Swapping side chains on a minibinder for a GIY-YIG nuclease family protein

A histidine stands out at this site, sitting in a loop beside a helix that bears leucines, a valine and several lysines. The target is a GIY-YIG nuclease family protein from Corynebacterium, possibly just one domain of it. Every structure here is predicted, and every statement about binding is inferred from those models rather than measured.

Target sequence: MSYSPTRARKAIIRQLLGPNPTPEQLDHLKHVMAARNAMRKDKCGHFVYYIRNHDLIKIGTTGNLNSRLRSLPWQTLELLEVGDEYEERERHNQFHHLRVQGEWFHAEPELLNYITRQRTQLAAQQHQWFPEQPPLPWHKGDQLPTSKALQARYVKNYLTSTLEKLSTPTL

Starting binder: GDDDLENMSEEELEELDATIEEMRELAYQIKARYKALLAAASSPAARRALIRSNRSEMTYVARSLFDFGDYSFPYELKELQ

Here is the predicted structure of the unmutated complex.
Amino acid sequence: MSYSPTRARKAIIRQLLGPNPTPEQLDHLKHVMAARNAMRKDKCGHFVYYIRNHDLIKIGTTGNLNSRLRSLPWQTLELLEVGDEYEERERHNQFHHLRVQGEWFHAEPELLNYITRQRTQLAAQQHQWFPEQPPLPWHKGDQLPTSKALQARYVKNYLTSTLEKLSTPTL
Amino acid sequence: GDDDLENMSEEELEELDATIEEMRELAYQIKARYKALLAAASSPAARRALIRSNRSEMTYVARSLFDFGDYSFPYELKELQ
């Protein structure tokens, strides 16, 4: 049986907005509910996150960063990269020799240097999309953008880069 | 729950909606450019190689648009291939 996005969306909208939402409310909610459903249903998440607790770094993936961080013993958010389980696996393989247990790795220079390089390379793009937000790393207790705003801005950055790549002549 | 929606001010919701609309504009430009590249491929083998080399990005683009409420975009992108 094929999936019916219209029927599923309508049921969710009715549940959240009640029987008589305005057209503007429906349009806004459609965009946000799709993101919410994907974050809940899709284990592939939109970010690969790097959180630090003392001398350990967890490399994981999520579609809802704020919800994930509430359940984890994090002190800093060192880096965010756009990606899913494929990119997460590549990072786990890259740093496998630093693994302690599960998705936790020793905060050794090799991993810290990678994080610093990536953070630097992404800083201008992140500032362009979040000009009032401080650059990474972020600390527990900082006022963070909402997960939806963060996700939308990072996706926009990814799409901008993808369009530039496709628009650049092959050398 | 979905605390992000409940905690957003009217201004934050407007900014989110503007960002989503910009995202949709970029995605449709990506689709148009990708279509042009596929049409310009010099052979069926070159076309297949182009699809393979962009599969990860196109999957992410399609998923992102679906996640932000454009349920038809993934099928439109797939139809190009």
């Amino acid at each position: 049986m094929s999936y019916s996005p219209t029927r599923a969306r309508k049921a969710i909208i009715r549940q959240l907005l009640g029987p008589n939402p305005t057209p503007e409310q429906l349009d806004h909610l459609k965009h946000v509910m799709a993101a919410r459903n994907a974050m809940r249903k899709d284990k592939c998440g939109h970010f690969v996150y790097y959180i630090r607790n003392h001398d350990l770094i967890k490399i994981g993936t999520t579609g809802n960063l704020n919800s994930r961080l509430r359940s984890l013993p994090w002190q800093t958010l060192e880096l965010l990269e756009v990606g899913d389980e494929y990119e997460e696996r590549e990072r786990h393989n890259q740093f496998h020799h630093l693994r302690v247990q599960g998705e936790w790795f020793h905060a050794e220079p090799e991993l810290l240097n990678y994080i610093t390089r990536q953070r630097t390379q992404l800083a201008a793009q992140q500032h362009q999309w979040f000009p009032e937000q401080p650059p990474l790393p972020w600390h527990k207790g900082d006022q963070l953008p909402t997960s939806k705003a963060l996700q939308a801005r990072y996706v926009k950055n990814y799409l901008t880069s993808t369009l530039e790549k496709l628009s650049t002549p092959t050398l | 729950g979905d605390d992000d929606l409940e905690n957003m001010s009217e201004e934050e919701l407007e900014e989110l909606d503007a960002t989503i609309e910009e995202m949709r504009e970029l995605a449709y430009q990506i689709k148009a450019r990708y279509k042009a590249l596929l049409a310009a491929a010099s052979s069926p083998a070159a076309r297949r190689a182009l699809i393979r080399s962009n599969r990860s990005e196109m999957t992410y683009v399609a998923r992102s648009l679906f996640d932000f409420g454009d349920y038809s975009f993934p099928y439109e992108l797939k139809e190009l291939q």

The binder has 81 residues and meets the target mainly through two helices. Each trial makes one or more swaps in the template, meaning the best binder so far, and is compared with it.

Trial 1 is R33T, in the binder's first helix, where Arg33 rests against target Leu166. The variant ranks far lower, and no reliable complex emerges. Threonine probably lacks arginine's reach, and its early branching suits a helix less well.

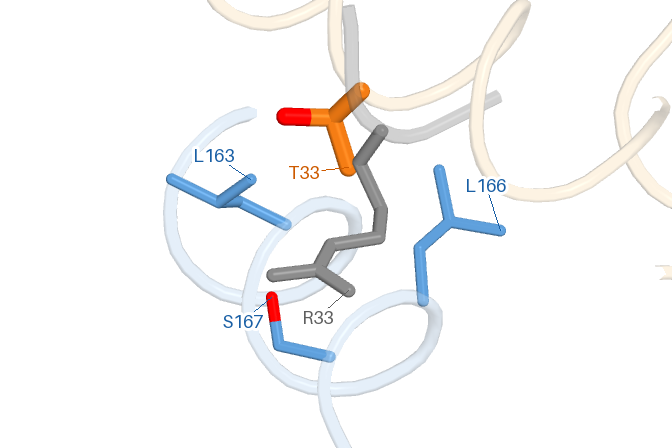
R33T near target Leu163, Leu166 and Ser167, overlaid on the earlier pose, with the old side chain gray, the new one orange and target residues blue. Dashes in these pictures mark polar contacts in a single prediction; the discussion ignores those that don't recur across predictions.

Trial 2, Y60F, moves to the second helix. Binder Tyr60 hydrogen-bonds to the backbone of target His46 and lies against Val82 and Tyr158. Predicted binding is weaker. Phenylalanine touches target His46, Tyr154, Val155 and Tyr158, but has no hydroxyl, and the missing hydrogen bond is the likely cost.

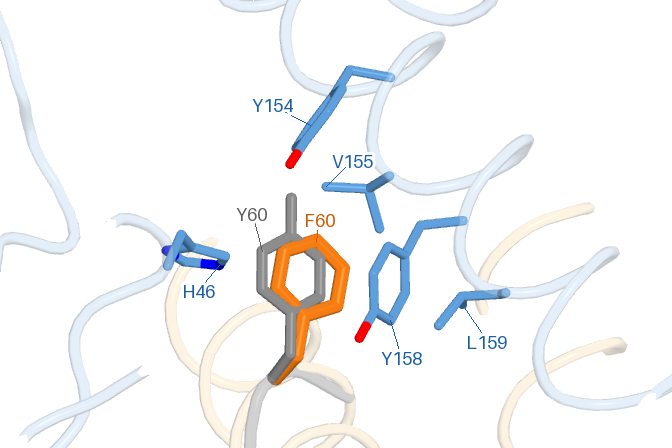
Y60F among target His46, Tyr154, Val155 and Tyr158.

Trial 3 pairs M23I with L37Q in the first helix. Met23 lies across target Ala152, Val155 and Leu159, while Leu37 meets target Leu166. The pair underperforms badly in silico, leaving no trustworthy pose. One swap stiffens a flexible side chain and the other adds polarity, and this trial alone cannot separate them.

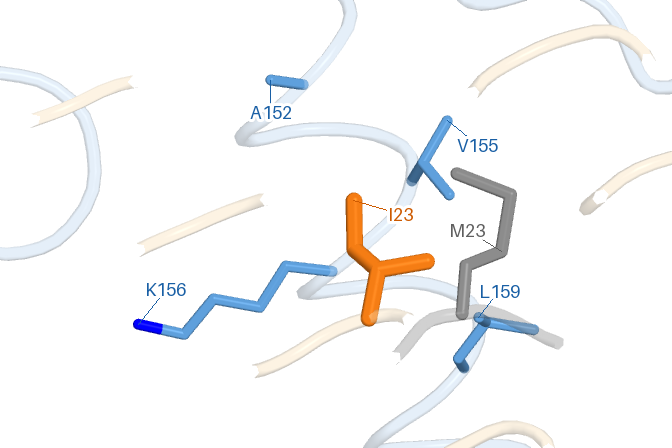
M23I beside target Ala152, Val155 and Leu159.

In trial 4, I30W replaces a first-helix isoleucine nestled among target Leu159, Thr162 and Leu163. It ranks far lower, with the binder's placement uncertain. The indole ring is presumably too large for that space between helices.

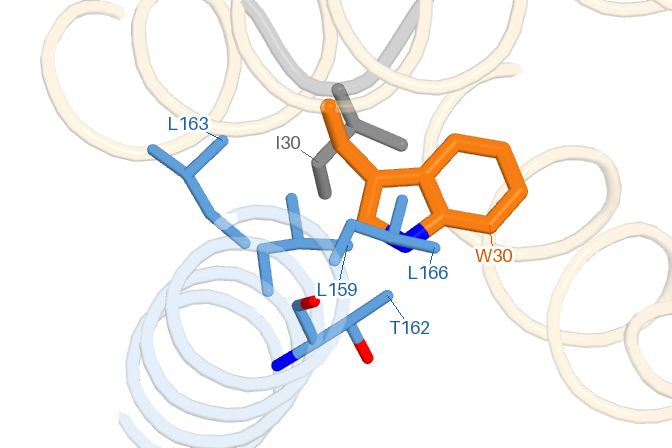
I30W with target Leu159, Thr162 and Leu163, overlaid on the earlier pose.

Trial 5 combines E22Q and N54L. Binder Glu22 forms a salt bridge with target Lys156, and Asn54, in the second helix, only grazes target Leu166. Predicted binding is much weaker, and the model settles on no convincing arrangement. Losing the charge pair is a plausible cause, though the new leucine could also be responsible.

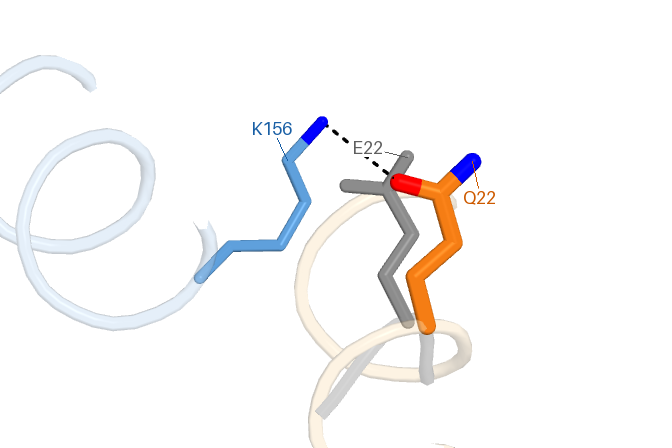
E22Q next to target Lys156.

Trial 6 brings R33M together with S64T. Arg33 contacts target Leu166, and Ser64, in the second helix, contacts target Val155. This variant ranks far below the template and cannot be placed with confidence. Methionine keeps much of arginine's length, so the charged tip may matter, but the threonine confounds that reading.

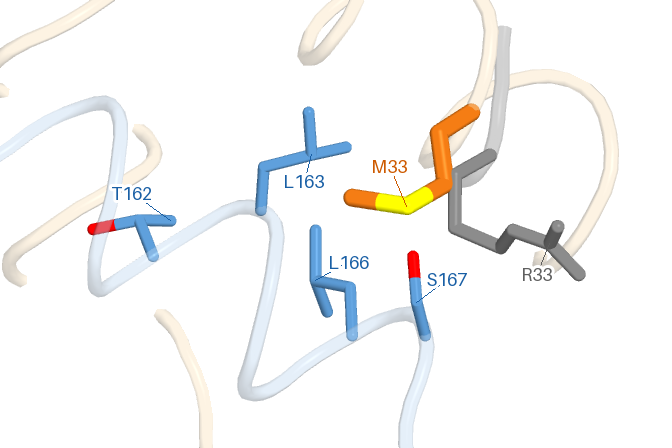
R33M near target Leu163, Leu166 and Ser167, overlaid on the earlier pose.

The swaps in trial 7 are E22W and F68I. They replace the binder's partner for target Lys156 and a second-helix ring lying against target Gln151 and Ala152. Together they underperform heavily in silico, without a dependable pose. Both variants lacking Glu22 fare poorly, which fits a useful salt bridge, yet neither tests it alone.

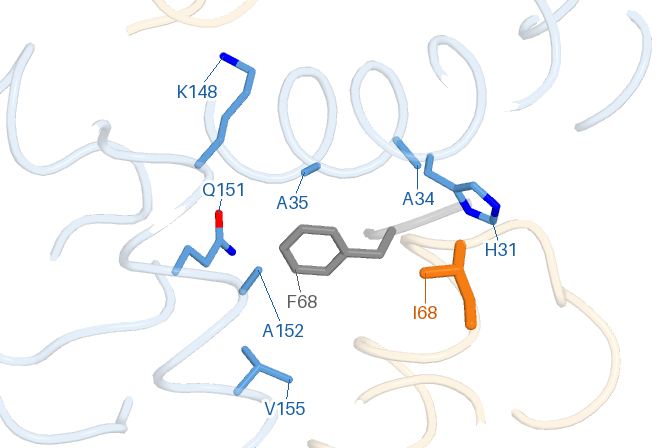
F68I near target Gln151, Ala152 and Val155, overlaid on the earlier pose.

Trial 8 repeats Y60F and adds Y71P. Binder Tyr60 supplies the hydrogen bond to target His46, while Tyr71, in a loop, brushes target Arg9. The design ranks lower. Its pose shifts, with Phe60 against target His46, Val155 and Tyr158, and Pro71 against target Val32. Binder Asn54 gains a hydrogen bond to target Lys165 and binder Glu57 reaches target Thr162, apparently without making up for the lost hydroxyl.

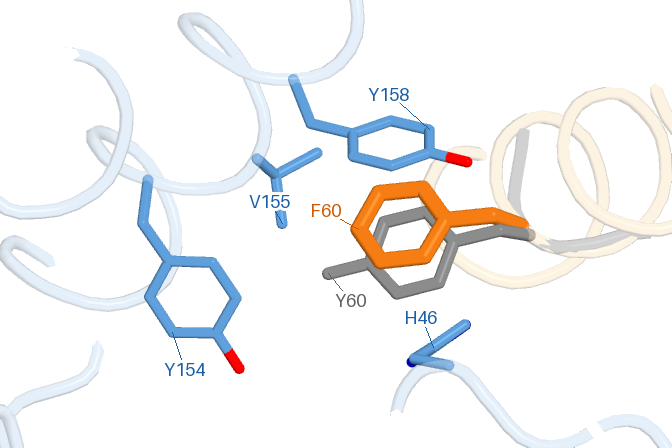
Y60F with target His46, Val155 and Tyr158.

Trial 9 is V61T, at a second-helix valine that touches target Leu159. Predicted binding is far weaker, and no credible complex forms. Threonine has nearly the same shape, so the likely problem is a hydroxyl placed against a greasy surface.

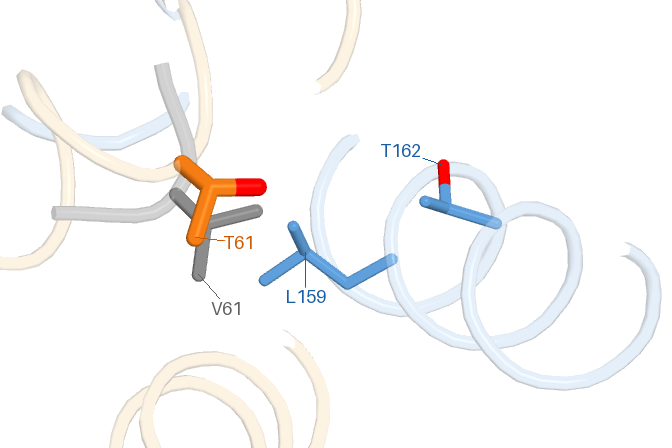
V61T facing target Leu159 and Thr162.

Trial 10 tries V61L at that same contact with target Leu159. It underperforms the template in silico. Leucine keeps the contact, and binder Ser53 and Asn54 gain hydrogen bonds to target Lys165, but binder Met23 loses its hold on Leu159. In this pose the spot seems to favor a side chain that is both nonpolar and small.

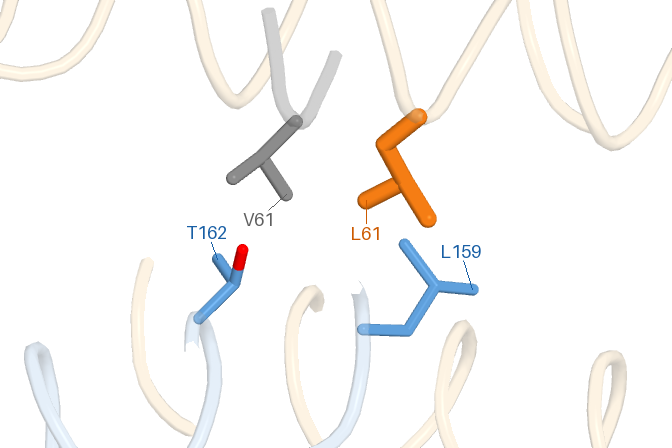
V61L facing target Leu159 and Thr162.

Trial 11 joins Y60W to G69M, replacing the tyrosine bonded to target His46 and a loop glycine that skims target Arg9. The result ranks far lower and has no reliable pose. Tryptophan lacks the hydroxyl and adds bulk, while methionine restricts the loop, so either could be at fault.

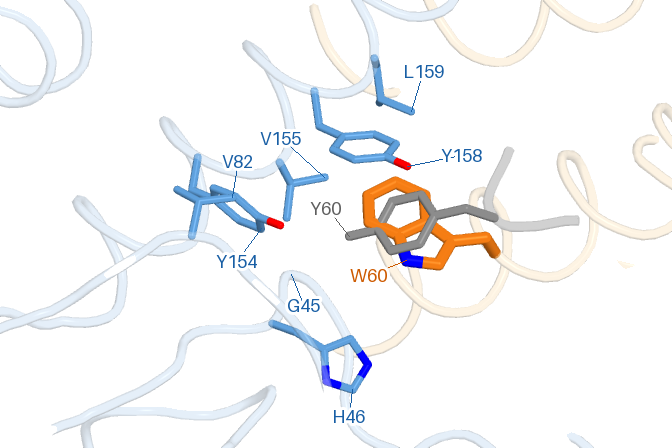
Y60W among target His46, Val82, Val155 and Tyr158.

Trial 12 takes L37Q alone, at the first-helix leucine resting on target Leu166. Predicted binding is much stronger, and this becomes the template. Glutamine still lies against Leu166 and also hydrogen-bonds to its backbone, which probably suits a loop with exposed peptide groups.

The pose shifts as well. Binder Asp17 forms a salt bridge with target Arg40, while binder Leu5 and Met23 reach target Lys41 and Cys44, respectively. Binder Val61 leaves target Leu159, Ser64 leaves Val155, and Phe68 leaves Gln151. The gain may therefore reflect the whole rearrangement. It also points to M23I, alone or in combination, as the trouble in trial 3.

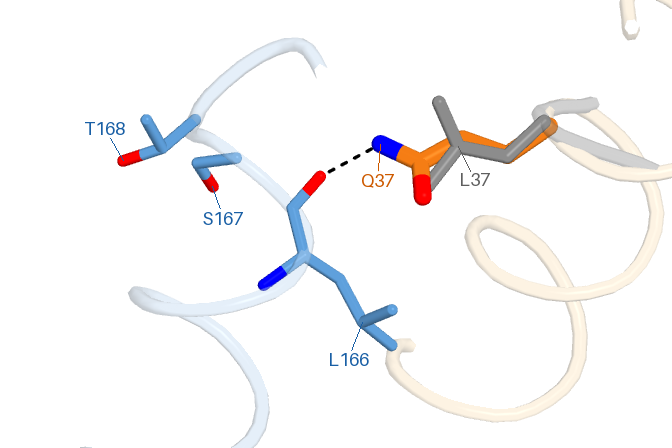
L37Q beside target Leu166, Ser167 and Thr168.

Trial 13 makes S9A and L16N. Binder Ser9, in a loop, touches target Tyr3, and Leu16, in the first helix, contacts target Arg40, Cys44 and Lys148. The variant ranks far lower, with no position the model can support. Asparagine may give up useful hydrophobic packing, or the serine may help start the helix.

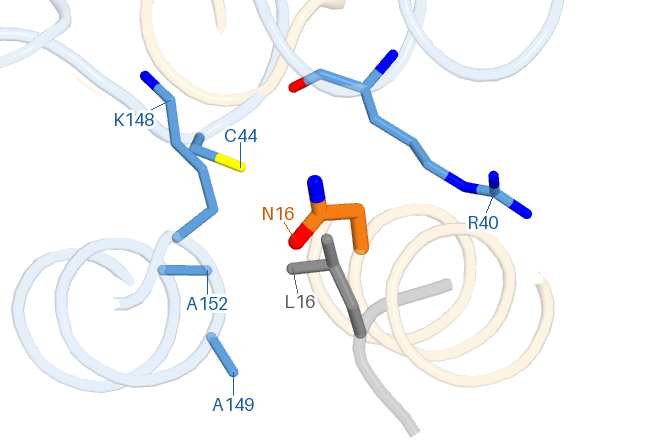
L16N near target Arg40, Cys44 and Lys148, overlaid on the earlier pose.

Trial 14 couples Y34F with S64T. Binder Tyr34, in the first helix, lies against target Leu166, while Ser64 now has no consistent target contact. This design outperforms the template in silico and replaces it, so both swaps carry forward. Phe34 keeps the Leu166 contact, Thr64 finds no steady partner, and binder Arg33 loses a hydrogen bond to target Ser167. The contacts don't explain the gain, and neither swap can take sole credit. Threonine is evidently tolerated here, which casts some suspicion on R33M in trial 6, although the pose has since changed.

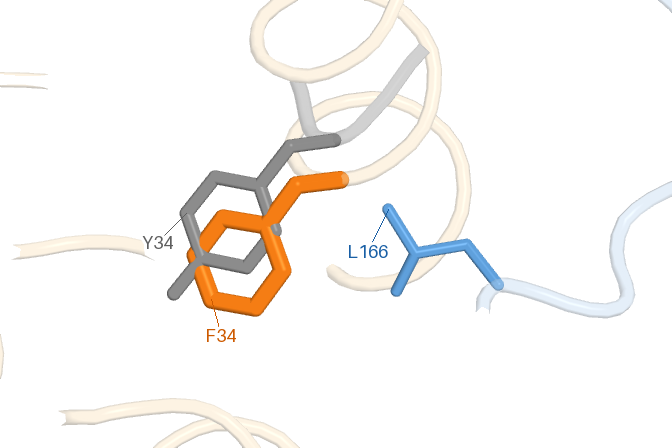
Y34F against target Leu166.

Trial 15 is N54D, at a binder asparagine only lightly touching target Lys165 and Leu166. Predicted binding is essentially unchanged, and the template stays. Aspartate forms a salt bridge with Lys165, while binder Arg33 trades its hold on target Leu163 for a hydrogen bond to Ser167. These changes may cancel, and exposed salt bridges often add little.

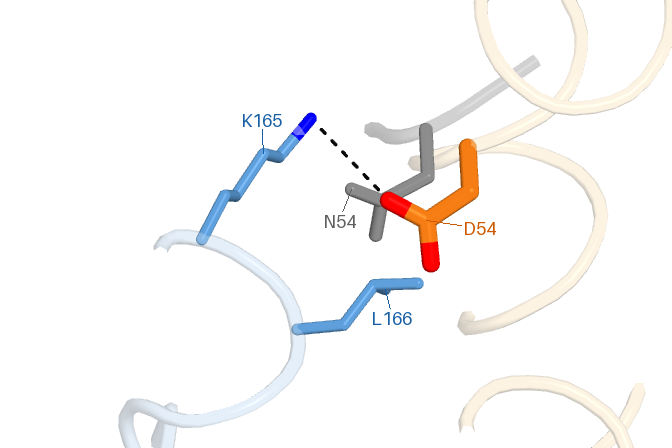
N54D near target Lys165 and Leu166.

In trial 16, S56Q lengthens a second-helix serine that hydrogen-bonds to target Glu87. The design ranks far lower. Glutamine touches Glu87 without that bond, binder Arg63 loses target His46, and binder Arg33 loses its bond to the target's Leu163 backbone. The longer side chain probably nudges the binder out of position.

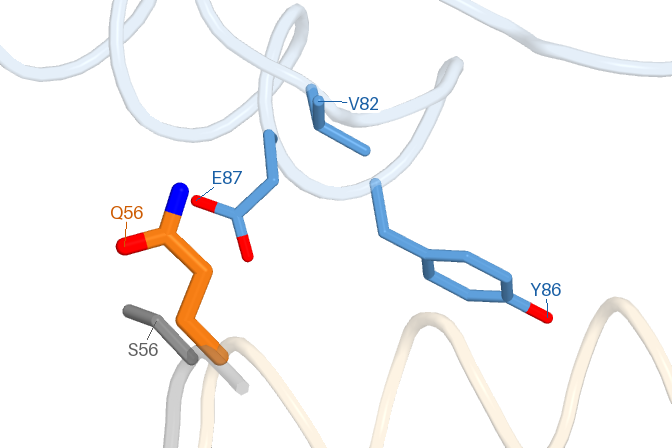
S56Q with target Val82, Tyr86 and Glu87.

Trial 17 combines L16W and Y60F. Binder Leu16 touches target Cys44, and Tyr60 bonds to the target's His46 backbone while lying against His46, Val82, Gly83 and Val155. Predicted binding is much weaker. In a shifted pose, Trp16 meets target Lys41 and Lys148, and Phe60 adds target Tyr158 and Leu159 but lacks the hydrogen bond. The salt bridge from binder Asp17 to target Arg40 also disappears. The missing hydroxyl and the tryptophan's bulk may both contribute.

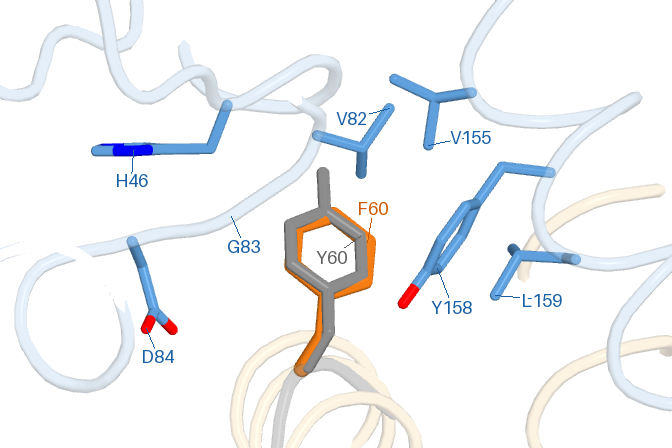
Y60F among target His46, Val82, Val155, Tyr158 and Leu159.

The best design overall comes from trial 14 and carries Y34F, L37Q and S64T. It ranks far higher than the starting binder, and its interface is predicted with confidence.

Final binder: GDDDLENMSEEELEELDATIEEMRELAYQIKARFKAQLAAASSPAARRALIRSNRSEMTYVARTLFDFGDYSFPYELKELQ

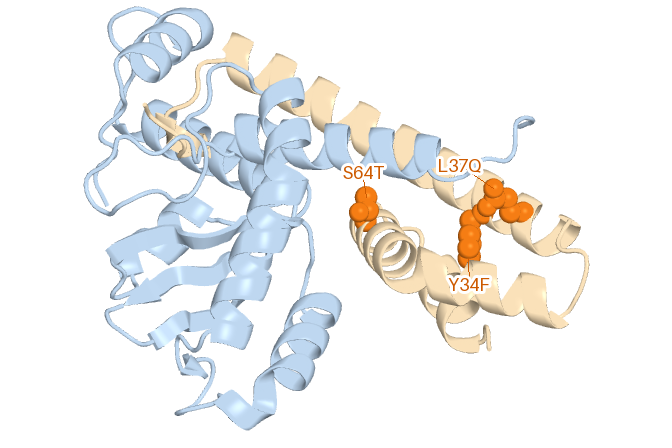
The final complex, with the target pale blue, the binder pale orange and side chains that differ from the start as orange spheres.

The predictions favor nonpolar side chains of moderate size along the target helix from Ala152 to Leu163, supplied by binder Met23, Leu26 and Ile30. Around target Leu166 they favor a mixed group of binder Arg33, Phe34 and Gln37. The glutamine is the clearest single gain, although the final model shows it packing without a steady backbone hydrogen bond.

At target His46, the preferred partner is binder Tyr60 with its hydroxyl, and target Glu87 suits the short, polar binder Ser56. Complementary charges surround this core, pairing binder Asp17, Glu22 and Glu57 with target Arg40, Lys156 and Lys165, respectively, and binder Arg63 with target Asp84 and Glu85. None of those pairs is tested in isolation.

On the binder, the models argue against tryptophan at position 30, threonine at 33, glutamine at 56, phenylalanine at 60 and, at least in the starting pose, threonine or leucine at 61. Swaps at 16, 22 and 23 also call for caution, though they appear only in pairs. Extra contacts are not enough to strengthen predicted binding, especially when a well-placed hydrogen bond is lost along the way.